# Fitting a minibinder's β-sheet to an acetyltransferase surface

The target is an N-acetyltransferase domain-containing protein from Pseudomonadota.

Target sequence: MKIRPATPDDLNALFDLNKQINELHHLYAPQAFVAPSEEDRTFLINMLADEERLFLVAEEGQQVLGFITATITQNETISFLIKDPICRIGTIVVDENQKSKGVGRALMAAVEQWARESGATQVRLEVMEFNHNAQQFYDKLGFVPNSRLMMKYL

The binding site is a mostly helical patch, and an 84-residue minibinder meets it mainly with its β-strands.

Starting binder sequence: MKRIKINLEAKVFDPETGITSHRRAFLRQEKDDPNRFSVLFIAYYKDKDGNYHFVTLEKEFFNSFDRALKRAKDLALNIKIEVR

The two are predicted to dock like this:
């Protein structure tokens, strides 16, 4: 298994993987996520063109098994927030047929290495409450709850 | 100091193939040389069987903003994409 930068030649595989995670989110959190659409191709293209975004794929043979995206942010203006660079995970997805191969762990390890090399002192992500499998995965990788994003229907 | 970043977008119908391509050209001023500009082109189209194809070209570099912009416009609007 190899971790490498995504390229435009990966876009069909990236779209199929992104569809899997978007379908899951729409199924269990329709109040926040719409169904997958063809506009998701434009979203992926824009992510590939974003120079500030890390975009990695896990590959075995010529098959893309999963991908991860991340950015670095750094507060320069708000006096009471830390000014350290922070790595923020955007999306991580592993093909549902490729689970239990350590793909997610390998993708996260590569992002963490990039984050350290970029000067980041923390890695942060958001995970939906319904997604217990992802929460367990992050717990095993050493993530802890940091804050809660609350919602109320009106 | 913010670097120049321009995204050009177009939908282009080719009457010879009957295919509409969705095109994006990304013009960027380079981080390491403010007089150097890159153009990245990515497009997609749906073929007659309903299958999607992505098309890209090798990233191109220019020592002139005007030449980079002219190329980005040509990519977004005018080049012929060979369909499968």

On the target, P8, L11, I45 and A49 offer nonpolar surface, while E38, R41, E51 and E52 supply charge. All structures here are computer models, and every effect on binding is predicted from them rather than measured. Each variant mutates the running best binder and is compared with it.

## The nonpolar patch and the acidic loop

What does F26→Y do? In strand 2 of the binder, F26 rests against target I45 and A49.

Result: Predicted binding is weaker. The variant cannot be placed reliably on the target, but one plausible reason is that a hydroxyl suits this nonpolar spot poorly.

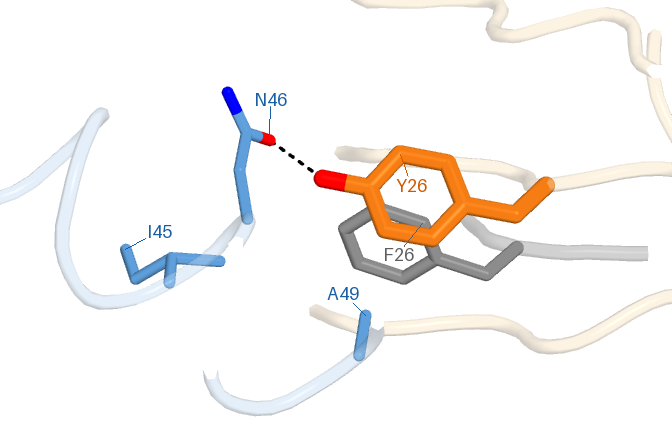
F26→Y beside target I45, N46 and A49, with the old side chain gray, the new one orange and target residues blue. Dashes in these pictures mark polar contacts in a single prediction; the text counts only contacts that most of the models share.

What happens with R3→H and K31→N together? Both sit in binder loops, where R3 forms salt bridges with target E51 and E52, and K31 with target E52.

Result: The pair is predicted to be harmful, and the bound arrangement is uncertain. Losing positive charge beside an acidic loop probably matters, though the two effects cannot be separated.

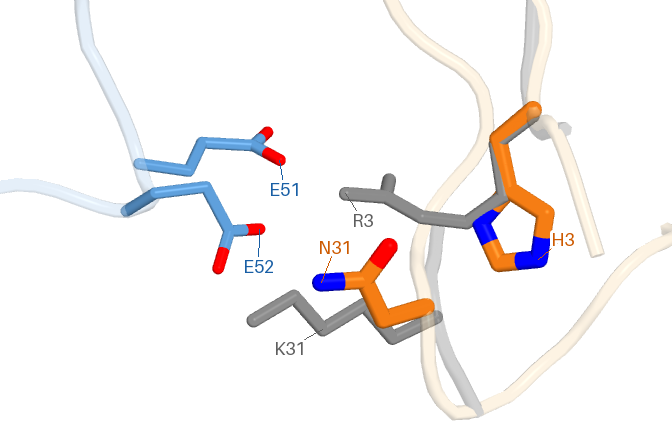
R3→H and K31→N, laid onto the earlier design's pose, with target E51 and E52.

## The binder's helix and strand 4

How does R67→E fare? R67 lies in the binder's helix and has no lasting contact with the target.

Result: Computed binding is about the same. The glutamate also stays clear of the target, which likely explains why reversing the charge matters so little.

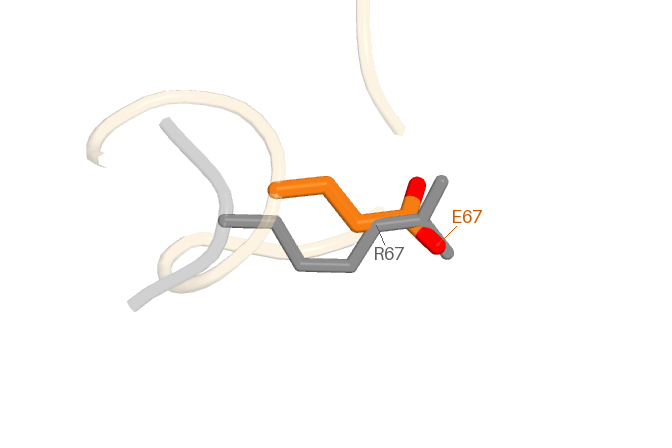
R67→E, with no target residue near enough to draw.

What about F54→V? This strand 4 phenylalanine lies against target L11, N12, R41 and I45.

Result: Predicted binding is stronger, and the variant becomes the running best. Valine retains the contact with target L11, and the backbone of binder Y52 gains a hydrogen bond to target N12. A smaller side chain may let the strand settle closer, and β-branched valine generally suits strands.

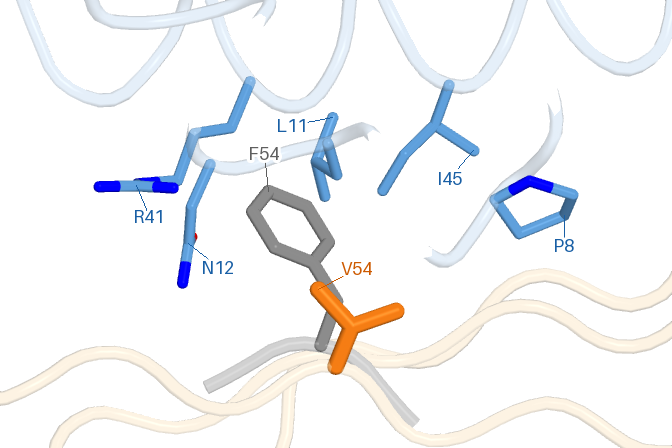
F54→V among target P8, L11, N12, R41 and I45.

## Strands 1 to 3 along the target helix

How does F26→D affect the interface? It puts a short acidic side chain in place of the ring covering target I45 and A49.

Result: Computed binding goes down sharply. No dependable bound structure emerges, but burying a charge against nonpolar residues is likely to be costly.

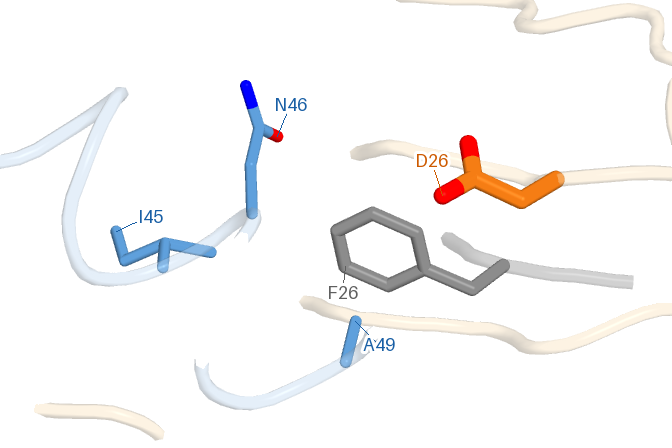
F26→D near target I45, N46 and A49.

What if K5→R is paired with F26→L? Binder K5, in strand 1, only grazes target E52, while binder F26 leans on target I45 and A49.

Result: Predicted binding is much weaker, with the binder's placement unresolved. Leucine may be a poor substitute for a flat ring, although neither mutation is tested alone.

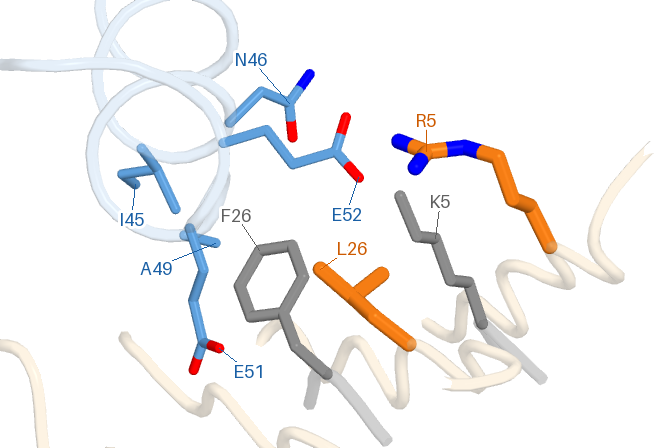
F26→L and K5→R with target I45, N46, A49, E51 and E52.

What does F26→Y do with binder V54 in place? The original ring still contacts target I45 and A49.

Result: The mutation is predicted to be very harmful. Its contacts cannot be read with confidence, but valine in strand 4 does not appear to make the hydroxyl acceptable.

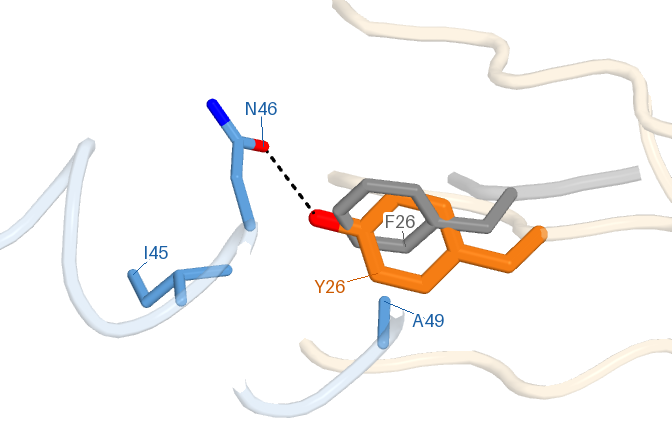
F26→Y alongside target I45, N46 and A49.

How about R24→N? In the running best, this long strand 2 arginine lies across target T42 and I45.

Result: Computed binding goes up substantially, and the mutation is carried forward. Asparagine keeps target I45 and lets go of target T42, while binder F26 now also touches target N46. Removing a bulky, charged side chain may allow a closer fit between sheet and helix.

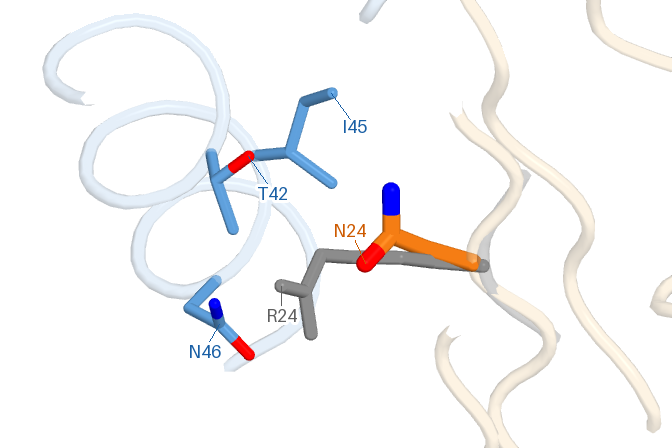
R24→N beside target T42, I45 and N46.

What follows from I42→F? The binder's I42, in strand 3, meets target P8 and I45.

Result: Predicted binding is far weaker. Yet phenylalanine keeps those partners and reaches target L48 and A49, and binder N7 gains a hydrogen bond to target N46. The contacts do not explain the loss, though the larger ring may strain the fit.

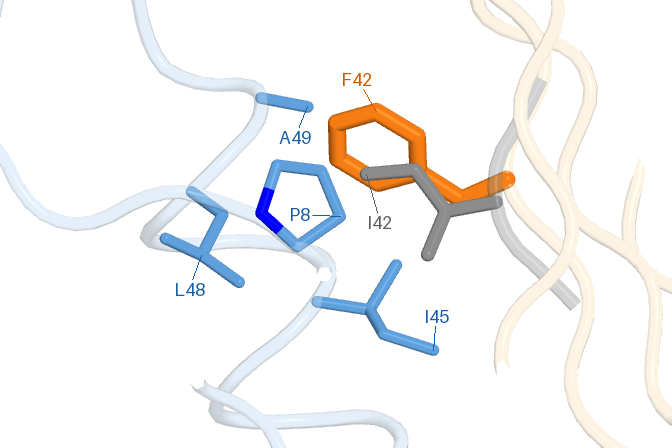
I42→F with target P8, I45, L48 and A49.

What is the effect of E9→R? In strand 1, binder E9 only brushes target T42.

Result: Computed binding is essentially unchanged, so the running best keeps E9. Arginine rests on target T42 and forms a salt bridge with target E39. That attraction may merely repay the cost of shedding water and holding a flexible side chain still.

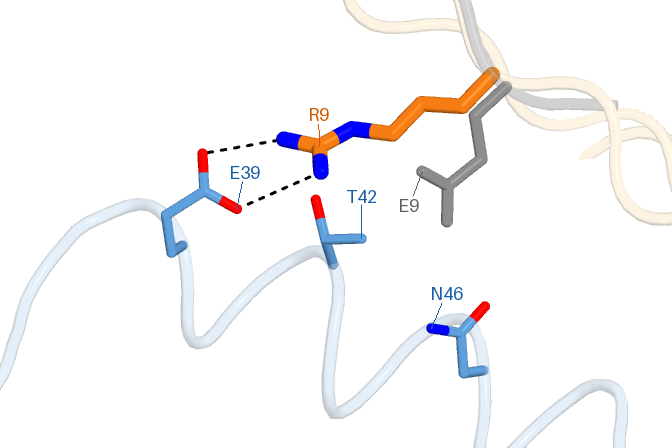
E9→R near target E39, T42 and N46.

How does F26→Y behave alongside binder N24? By now the phenylalanine contacts target I45, N46 and A49.

Result: Predicted binding is much weaker. Tyrosine preserves these contacts and adds a hydrogen bond to target N46, so the contacts alone give no explanation. As in the earlier tyrosine variants, accommodating the hydroxyl may cost more than it returns.

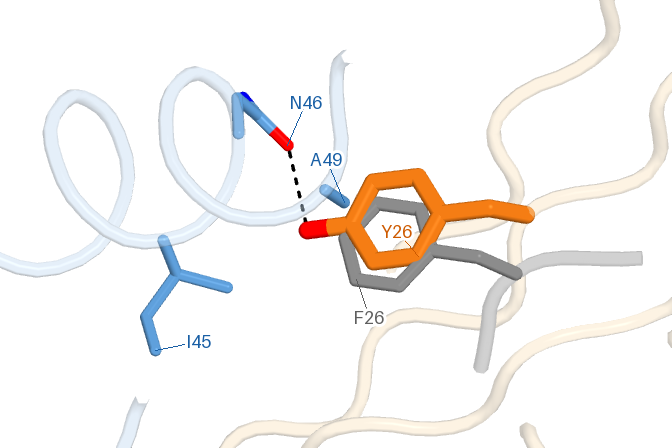
F26→Y facing target I45, N46 and A49.

## Strand 4 beside target N12 and R41

What does V54→H do? In the running best, the valine nestles against target P8 and L11.

Result: Computed binding goes down. Histidine touches target D9 and L11 and hydrogen-bonds to the backbone of that aspartate, but loses target P8. Together with the phenylalanine comparison, this suggests that a compact side chain fits better than a ring.

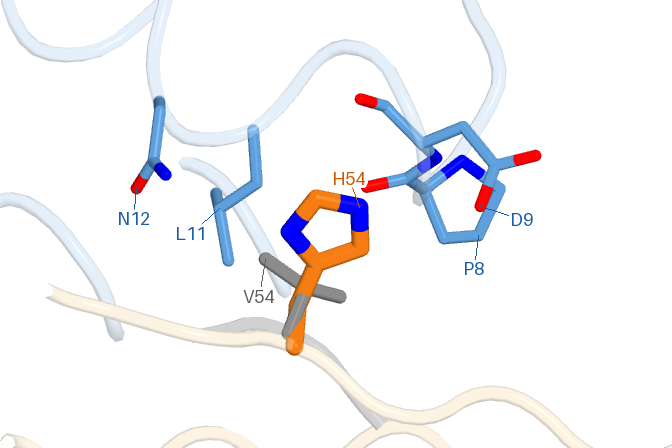
V54→H among target P8, D9, L11 and N12.

What happens with Y52→K? Binder Y52 lies against target E38 and R41, hydrogen-bonds to that glutamate, and bonds through its backbone to target N12.

Result: The swap is predicted to be very harmful, and modelling gives no trustworthy complex. Lysine could in principle pair with target E38, but charge apparently cannot replace tyrosine's shape and hydrogen bonding.

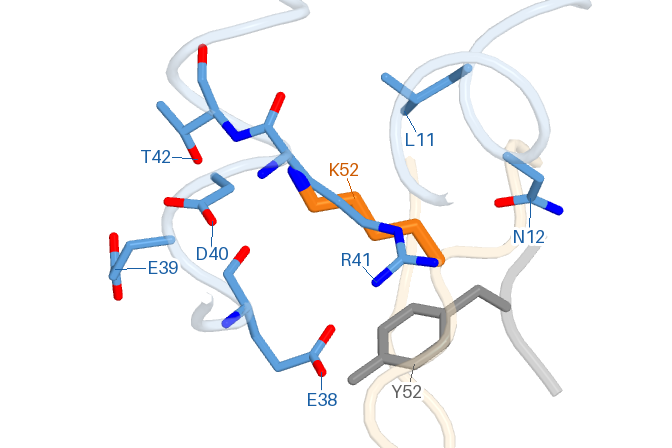
Y52→K, laid onto the earlier design's pose, with target residues including N12, E38 and R41.

And Y52→H? This places a smaller polar ring where tyrosine meets target N12, E38 and R41.

Result: Computed binding goes down steeply. Where the variant sits is unclear, but histidine may be too short to reproduce the hydrogen bond to target E38.

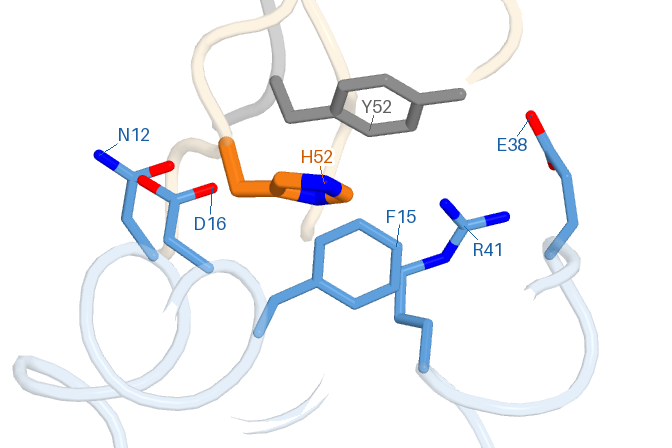
Y52→H with target N12, F15, D16, E38 and R41.

## Around the rim of the site

How does R28→E fare? Binder R28, in strand 2, makes only glancing contact with target A49 and E51.

Result: Predicted binding is far weaker. The new glutamate sits close to target E51, and repulsion between them probably outweighs a hydrogen bond gained between binder N7 and target N46.

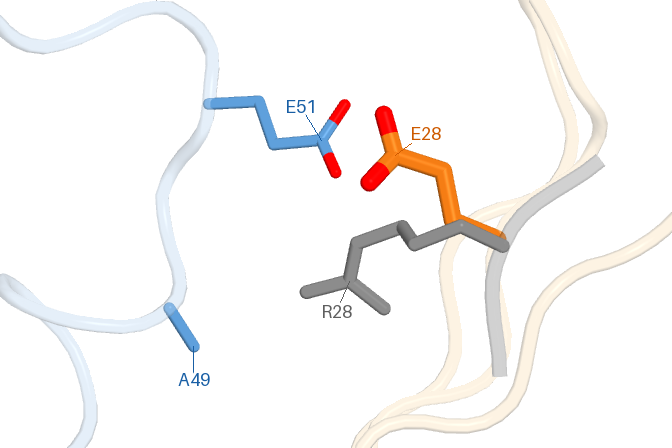
R28→E beside target A49 and E51.

What about Y44→F? This strand 3 tyrosine presses against target L11, R41 and I45.

Result: The mutation is predicted to be harmless, with no clear gain, and the running best keeps Y44. Phenylalanine touches the same residues, suggesting that the ring does the work and the hydroxyl is optional.

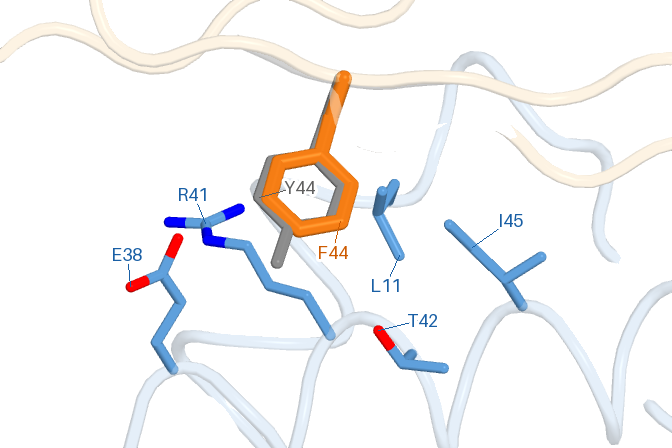
Y44→F with target L11, E38, R41, T42 and I45.

What does Y52→N change? The tyrosine's side chain engages target E38 and R41, and its backbone bonds to target N12.

Result: Predicted binding is weaker. Asparagine retains the backbone bond and the contact with target R41 but loses target E38. Like the lysine and histidine variants, it points to a need for tyrosine's combination of ring and reach.

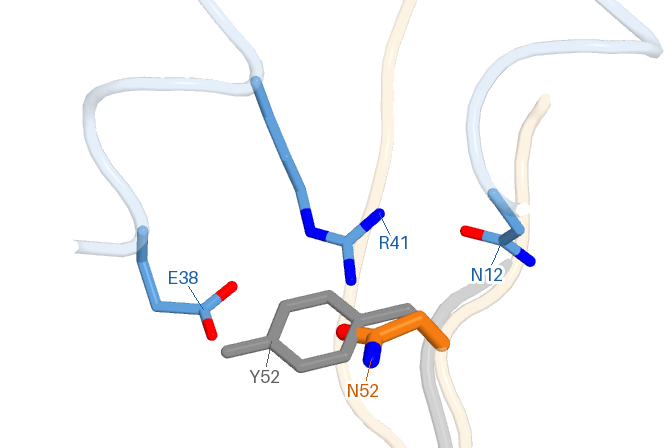
Y52→N near target N12, E38 and R41.

What do R28→H and T56→F do together? Binder R28 skims target A49 and E51, while binder T56, in strand 4, rests on target P8.

Result: Computed binding goes up, and both mutations join the running best. Histidine lies against target E51 and hydrogen-bonds to it, phenylalanine covers target P8 and D9, and binder N7 gains a hydrogen bond to target N46. Aromatic rings often sit well on proline, and histidine is a suitable partner for a carboxylate, so either mutation or both could be responsible.

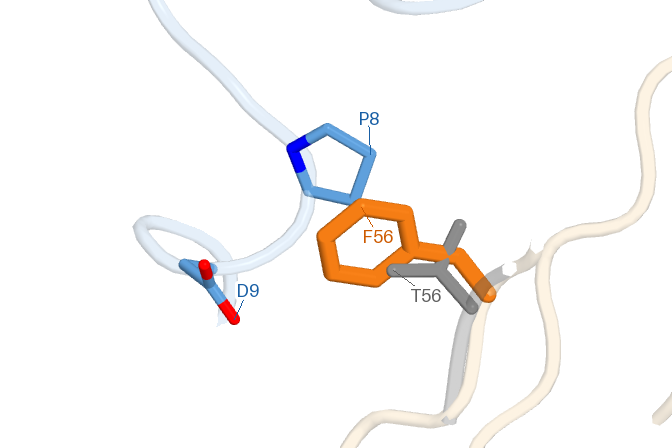
T56→F beside target P8 and D9.

What if R3→N is combined with V54→H? Binder R3 forms salt bridges with target E51 and E52, and binder V54 contacts target P8 and L11.

Result: The combination is predicted to be harmful and is not kept. The asparagine finds no stable partner, while histidine touches target L11 and N12 and hydrogen-bonds to target R41. Losing the salt bridges probably contributes, but V54→H alone already lowered computed binding in an earlier background.

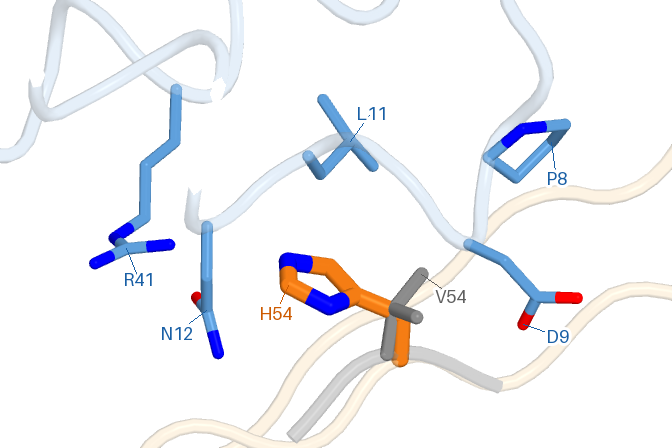
V54→H with target P8, D9, L11, N12 and R41.

## The whole interface

The best design overall carries R24→N, R28→H, F54→V and T56→F. Its predicted binding is much stronger than that of the starting design, and its interface is modelled with confidence.

Final binder sequence: MKRIKINLEAKVFDPETGITSHRNAFLHQEKDDPNRFSVLFIAYYKDKDGNYHVVFLEKEFFNSFDRALKRAKDLALNIKIEVR

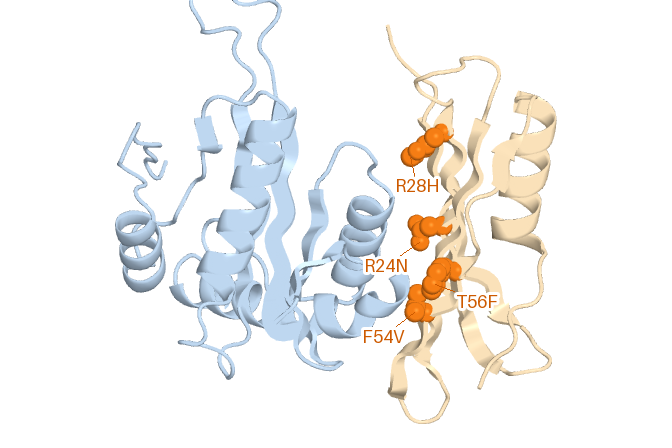
The whole final complex, with the target pale blue, the binder pale orange and side chains that differ from the start as orange spheres.

The predictions favor a closely fitted nonpolar face, with binder F26, L40, I42 and Y44 covering target P8, I45 and A49. Position 26 does best as phenylalanine, position 42 prefers isoleucine to phenylalanine, and position 44 accepts tyrosine or phenylalanine. Beside that face, smaller side chains are favored: asparagine at binder position 24 and valine at 54.

At the edges, the predictions favor binder Y52 against target E38 and R41, with its backbone bonded to target N12. Binder H28 and F56 are favored as a pair. Positive charge near target E51 and E52, supplied in the final model by binder R3 and K59, also looks useful, though that evidence comes mostly from paired mutations.

In the binder, the predictions argue against a hydroxyl or negative charge at 26, rings at 42 or 54, an acid at 28 and replacing the tyrosine at 52. On this surface, an extra contact or hydrogen bond seems to help only when the side chain that makes it also fits.